# Substitutions in a minibinder against a NifU family protein

The target is a NifU family protein from Bacteroidota, possibly a single domain of the full protein.

Target sequence: MQDILNKAQHALNQIRPYLISDGGDVKIIELNAEMVLKIELTGACKTCSMRHMTMKSGIEETLRREVPEIKAIITEQPITL

Starting binder, 64 residues: SYPFPDDTSLEEMRRDLRAGESLLRFMREQARKNGFPQKIVDIFEDYYEKLKREYEERARRAAQ

Predicted starting complex, target first:
């Protein structure tokens, strides 16, 4: 379990500098017993780059390739309305 | 993730694609300047191209 979390964090860390420079970030919320990884895109108001499908899909595919043990990924975005 | 939700308007898709294009320009610059991994840029570009094709298909259907 911790080895899988370490791999997931490493994969996300490759992308985090861009998110942080754009005013956002990404966090692991949890990895459950069924190997579903829940992550959250934060930094609500850099808006288009954090909400668009290219960003979401690219992050998820990076995780799938780097951490094949994960069965599913749930990506949360905070409501900013 | 892929494709756009069925109820996404054409205008919404165009805005999303413009944002994705801007992200890719930024990522390519960082790969050139700072050694950001090209393999990650390629992953994001592949998804951008998939979304662009989906938009083009929906735009064609709407023009019928």
């Amino acid at each position: 379990m911790q080895d899988i979390l370490n791999k997931a964090q490493h994969a996300l860390n490759q992308i985090r500098p861009y998110l942080i420079s754009d005013g956002g970030d990404v966090k692991i919320i949890e990895l459950n017993a069924e190997m579903v990884l829940k992550i959250e895109l934060t930094g609500a108001c850099k808006t288009c780059s954090m909400r668009h499908m290219t960003m979401k899909s690219g992050i998820e595919e990076t995780l799938r390739r780097e951490v094949p043990e994960i069965k599913a990924i749930i990506t949360e975005q905070p409501i900013t309305l | 993730s892929y494709p756009f939700p069925d109820d996404t308007s054409l205008e919404e898709m165009r805005r999303d694609l413009r944002a994705g294009e801007s992200l890719l320009r930024f990522m390519r610059e960082q790969a050139r300047k700072n050694g950001f991994p090209q393999k990650i840029v390629d992953i994001f570009e592949d998804y951008y191209e998939k979304l662009k094709r989906e938009y083009e298909e929906r735009a064609r259907r709407a023009a019928q």

The site lies on the target's helices, spanning parts of Q14 to D22 and M50 to E66, and mixes hydrophobic, polar and charged side chains. All structures and binding changes here are computed by a model, not measured.

Each round alters the incumbent, the best design so far. The first incumbent is the starting binder, which the model cannot place confidently on the target.

## K39->Y + I43->S

What happens when the binder's second helix takes a tyrosine at 39 and a serine at 43? Predicted affinity falls. The pair removes a charge and a branched hydrophobic side chain, but neither design has a reliable pose to explain the loss.

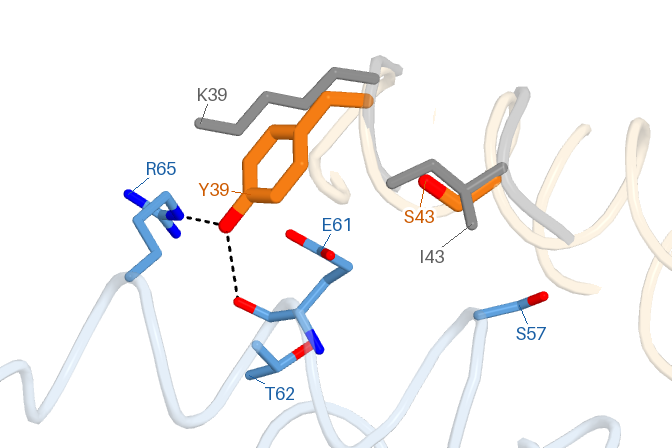
K39->Y + I43->S near target S57, E61, T62 and R65, with the old binder laid onto the new pose; old side chains are gray, new ones orange and target residues blue. Here and below, any dashes link polar atoms that lie close in one sampled model; only those that persist from model to model count as bonds in the text.

## F44->V

Can valine stand in for phenylalanine in the same helix? The modelled interaction gets weaker. Valine offers less hydrophobic surface, a plausible cause, though the binder's placement remains uncertain.

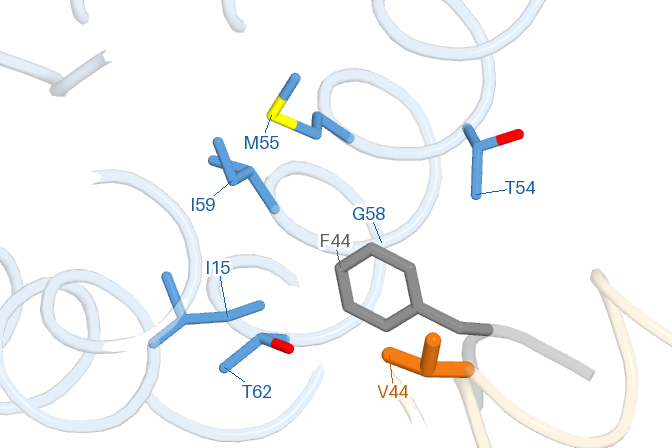
F44->V with target I15, M55, G58 and I59.

## L23->F + I40->V

What about a larger side chain in the first helix and a smaller one in the second? This design ranks worse. With two changes and no dependable pose, neither substitution can be singled out.

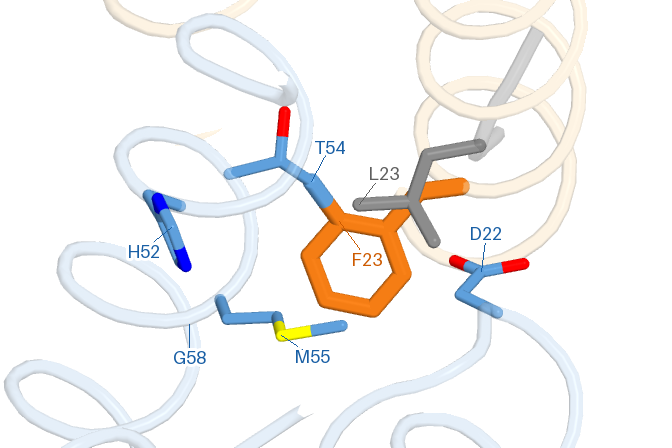
L23->F with target D22, T54 and M55.

## L51->F

Does an aromatic ring suit position 51, in the second helix? It is predicted to weaken binding. The ring may fit less comfortably than leucine, but there are no trustworthy contacts to confirm this.

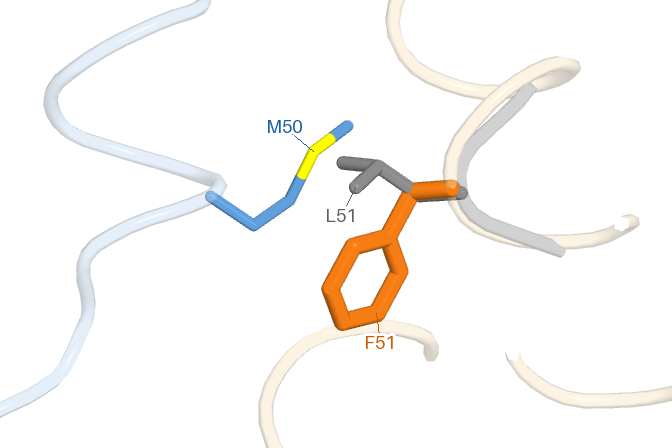
L51->F near target M50, with the old binder laid onto the new pose.

## D16->E

What does lengthening an acid in the first helix by one carbon do? Predicted affinity is essentially unchanged. The binder now has a defined pose, with E16 hydrogen-bonding to the backbone of target M53, but the starting design remains the incumbent.

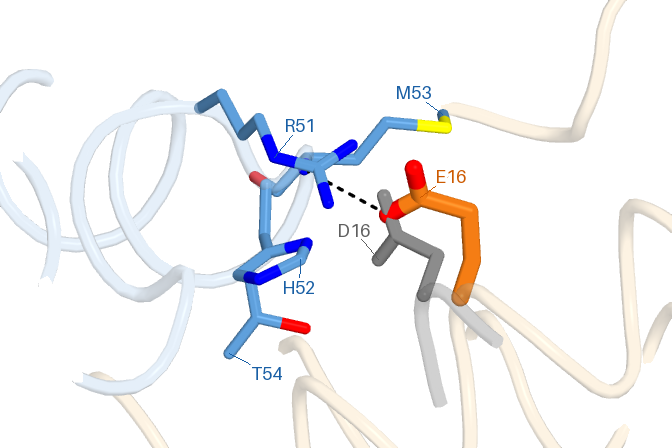
D16->E with target R51, H52, M53 and T54.

## Y2->S + D16->F

And if position 16 becomes phenylalanine while the N-terminal loop trades tyrosine for serine? Predicted affinity rises sharply, and both substitutions are carried forward.

Binder F16 nestles against target M50, M53, T54 and S57, whereas S2 makes no lasting contact. Flexible, nonpolar methionines accommodate a ring well, while burying an acid among them means stripping away its water. That suggests F16 matters more, although this round does not separate the two.

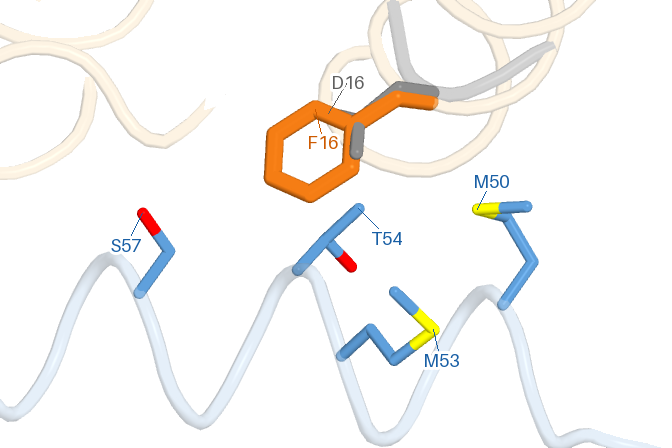
D16->F with target M50, M53, T54 and S57, the old binder superimposed on the new pose.

## G20->Q + F26->Y

How does the first helix take glutamine at 20 and tyrosine at 26? The modelled interaction gets much weaker. In the incumbent, G20 grazes target T54 and F26 rests on target Y18; the variant cannot be placed reliably. Either the added bulk or the new hydroxyl could disturb the fit.

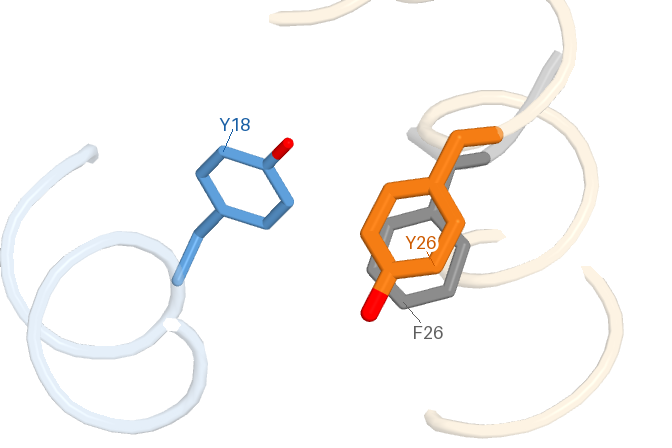
F26->Y with target Y18.

## D46->L

Can leucine replace an aspartate in the second helix? The design ranks far worse. Binder D46 lies against target R65 and forms a salt bridge with it. Leucine cannot pair with that positive charge, which may be why the pose becomes uncertain.

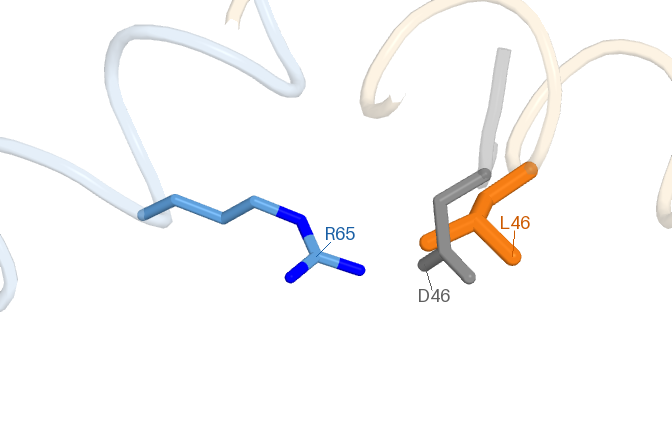
D46->L with target R65.

## G20->S

What if position 20 alone changes, and only to serine? This is predicted to weaken binding greatly, and no clear pose remains. Since both replacements for glycine appear in losing designs, the space beside target T54 may be too tight for a side chain.

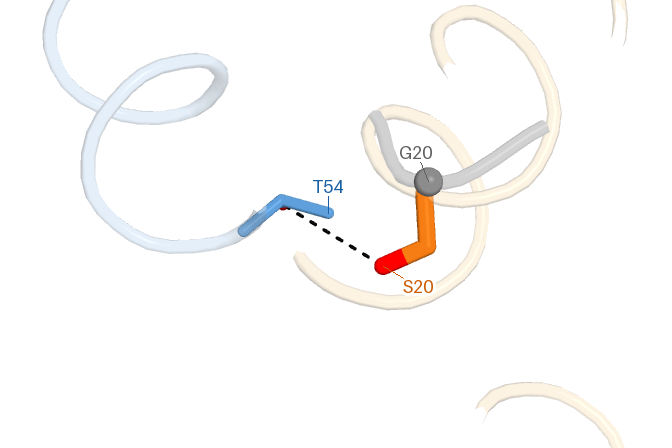
G20->S with target T54.

## F36->N + K39->V

What follows from asparagine in the loop between the helices and valine early in the second? Predicted affinity falls steeply. The incumbent's F36 leans on target Y18, and its K39 forms a salt bridge with target E66. The variant has neither ring nor charge, nor a dependable pose; either loss could be responsible.

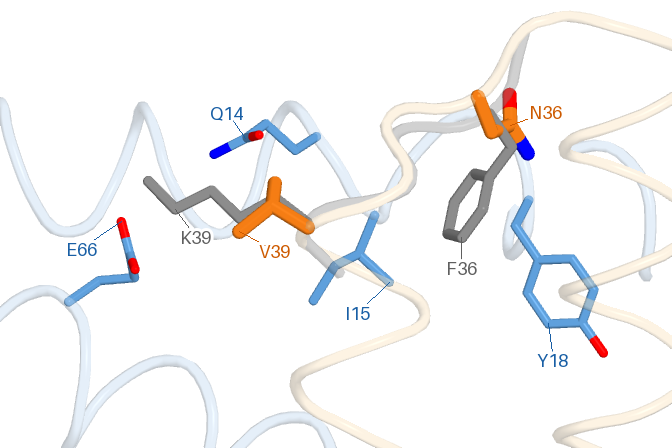
F36->N + K39->V with target Q14, I15, Y18 and E66, the variant laid onto the earlier pose.

## Q30->I

How does isoleucine compare with glutamine late in the first helix? The modelled interaction gets stronger, making this the incumbent.

Binder Q30 only brushes target Y18, while I30 packs against it, probably because a nonpolar side chain covers the ring better. Neighbours adjust too: binder M27 reaches target Y18, and F26 settles on target S21 and D22. Binder L23 and D46 give up their packing on target Y18 and R65, respectively.

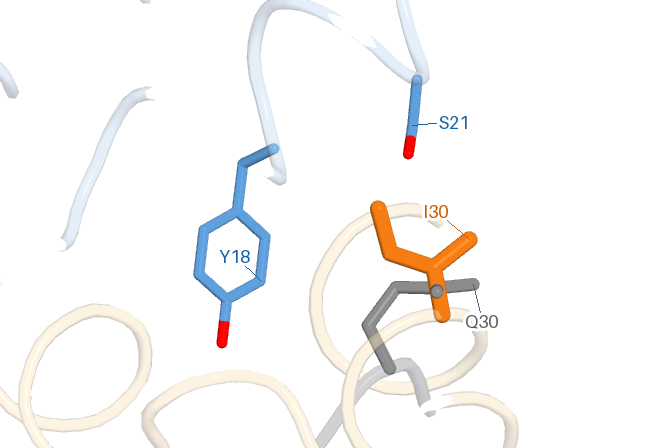
Q30->I with target Y18 and S21.

## L51->H

Would histidine serve at position 51? It ranks far worse, and the pose becomes unreliable. Binder L51 has no steady partner on the target, so contacts do not explain this. Given the earlier loss with phenylalanine, leucine may support the binder's own fold.

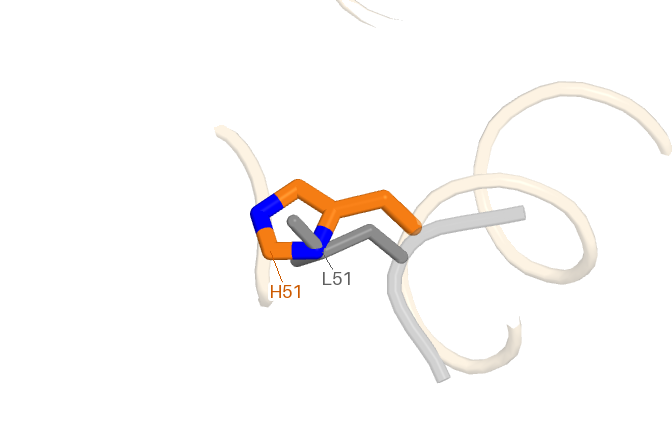
L51->H, with no target residue close enough to draw.

## S1->Q + L23->I

What comes of glutamine at the N-terminus and leucine's isomer at 23? The pair is predicted to weaken binding. Position 1 stays peripheral, skimming target R64 but no longer E61. Binder I23 keeps leucine's contacts with target T54 and M55 and adds Y18 and R51.

Despite further gains nearby, binder F16 loses target M53, while target Y18 loses its packing with binder A31 and its hydrogen bond to the P37 backbone. These losses may outweigh the new contacts.

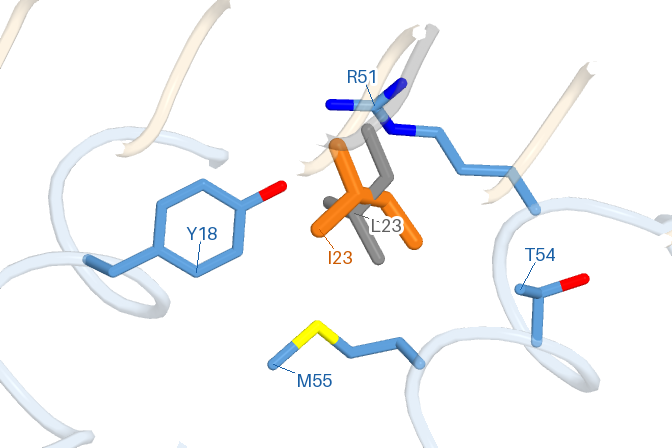
L23->I with target Y18, R51, T54 and M55.

## S22->E

What does a negative charge do midway along the first helix? Predicted affinity rises, and E22 joins the incumbent. Binder S22 hydrogen-bonds to target R51, whereas E22 scarcely reaches it, so direct contacts do not account for the gain. Longer-range attraction to the arginine, or glutamate's greater preference for helices, might.

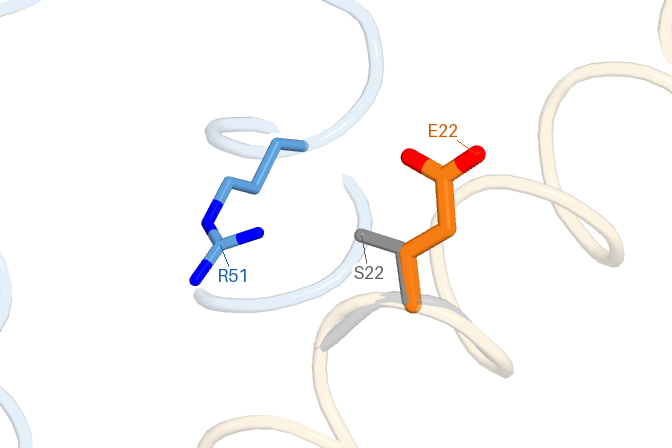
S22->E with target R51.

## F16->Q

Can glutamine take over at position 16? The modelled interaction gets far weaker. Where F16 covers target M50, M53, T54 and S57, Q16 keeps only M53. Binder Y47 also leaves target G58, and Y48 loses its packing and hydrogen bond at target T54, though F4 and I43 gain contacts. The ring appears to help seat the second helix too.

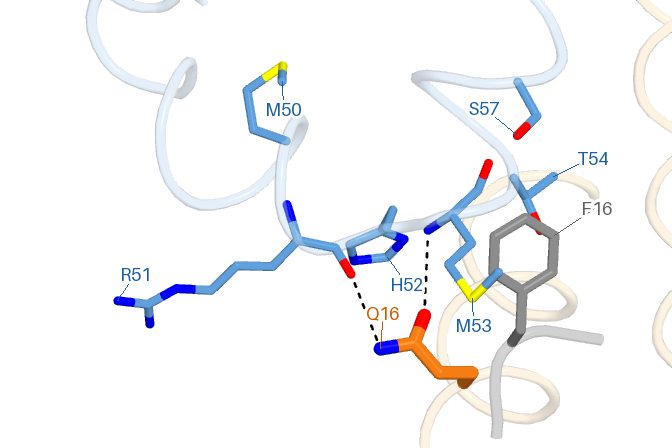
F16->Q with target M50, M53, T54 and S57.

## P3->A + F16->L

How about hydrophobic leucine there, with alanine in the N-terminal loop? Predicted affinity falls a long way. Binder A3 loses proline's light touch on target S57, L16 reaches only target M50, and Y47 and Y48 lose the same contacts as in the previous round. Hydrophobicity without the ring's breadth seems insufficient, though removing proline may contribute.

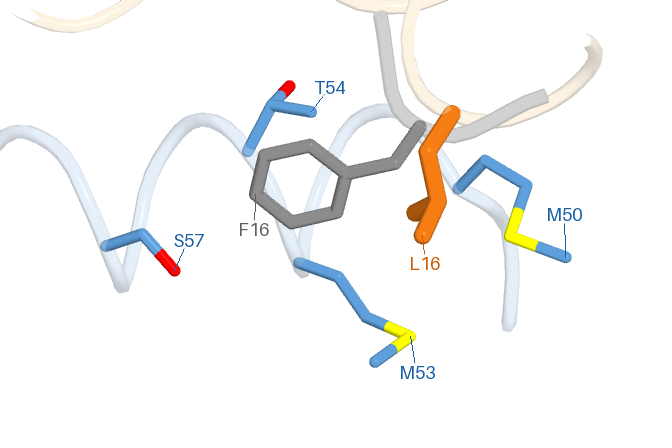
F16->L with target M50, M53, T54 and S57.

## M27->L + F44->L

What if each helix receives a leucine? The result ranks much worse. Binder L27 loses methionine's hold on target Y18. Binder F44 spans target M55, G58 and I59, but L44 meets only G58. Both patches look less well filled and surrounding contacts shift, so the loss cannot be assigned to one substitution.

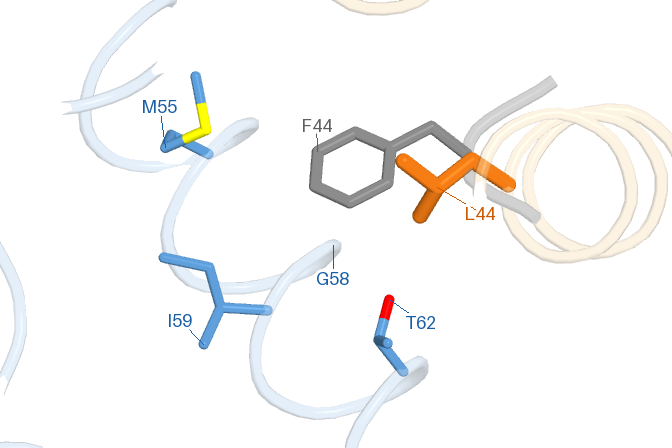
F44->L with target M55, G58, I59 and T62.

## K50->Y

How does tyrosine fare in place of this second-helix lysine? It is predicted to weaken binding severely. Binder K50 sits near the like charge of target R65, so removing it should ease repulsion, yet the pose becomes uncertain. The contacts offer no explanation.

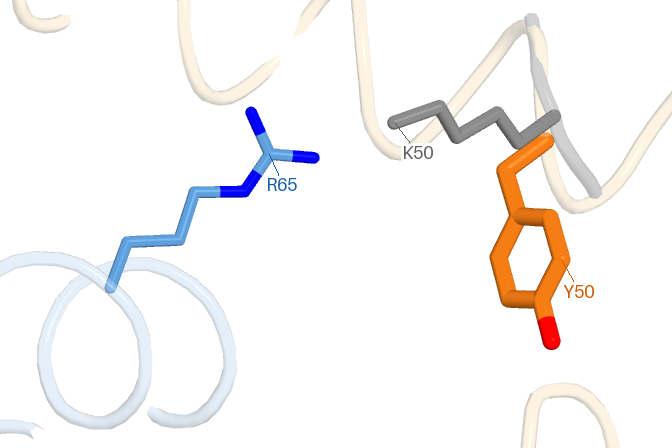
K50->Y near target R65, the variant laid onto the earlier pose.

## The design and its interface

The best design carries Y2->S + D16->F + S22->E + Q30->I. It ranks far better than the start and has a confidently predicted interface.

Final sequence: SSPFPDDTSLEEMRRFLRAGEELLRFMREIARKNGFPQKIVDIFEDYYEKLKREYEERARRAAQ

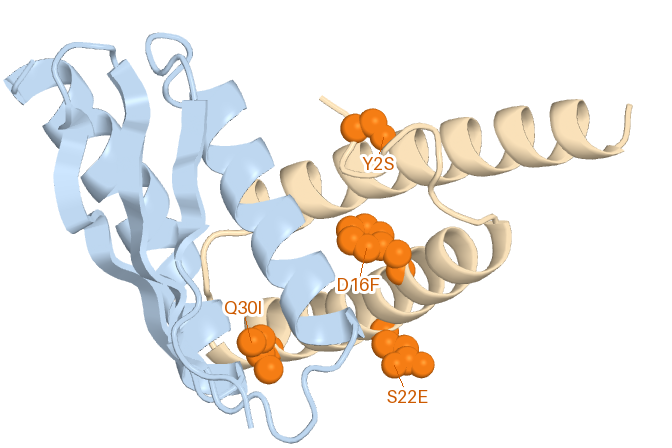
The whole final complex, with the target pale blue, the binder pale orange and side chains that differ from the start as orange spheres.

So what does this target want from a binder? The predictions most clearly favor phenylalanine at binder position 16, spread across target M50, M53, T54 and S57. They also favor nonpolar cover for target Y18, supplied by binder I30 alongside M27, A31, F36, I40 and V41.

In the binder's second helix, the favored arrangement puts aromatic F44 over target M55, G58 and I59, with Y47 and Y48 hydrogen-bonding to target S57 and the T54 backbone. It matches charges as well: binder D46 with target R65, binder K39 with target E66 and, more loosely, binder E22 near target R51.

The predictions disfavor acids or glutamine at 16, enlarging G20, shrinking F44 and swapping D46 for leucine. Changes at L23, F36 and K39 also accompany losses, though only in paired substitutions. Binder K50 and L51 look best left alone, even though their contacts give no obvious reason to keep them.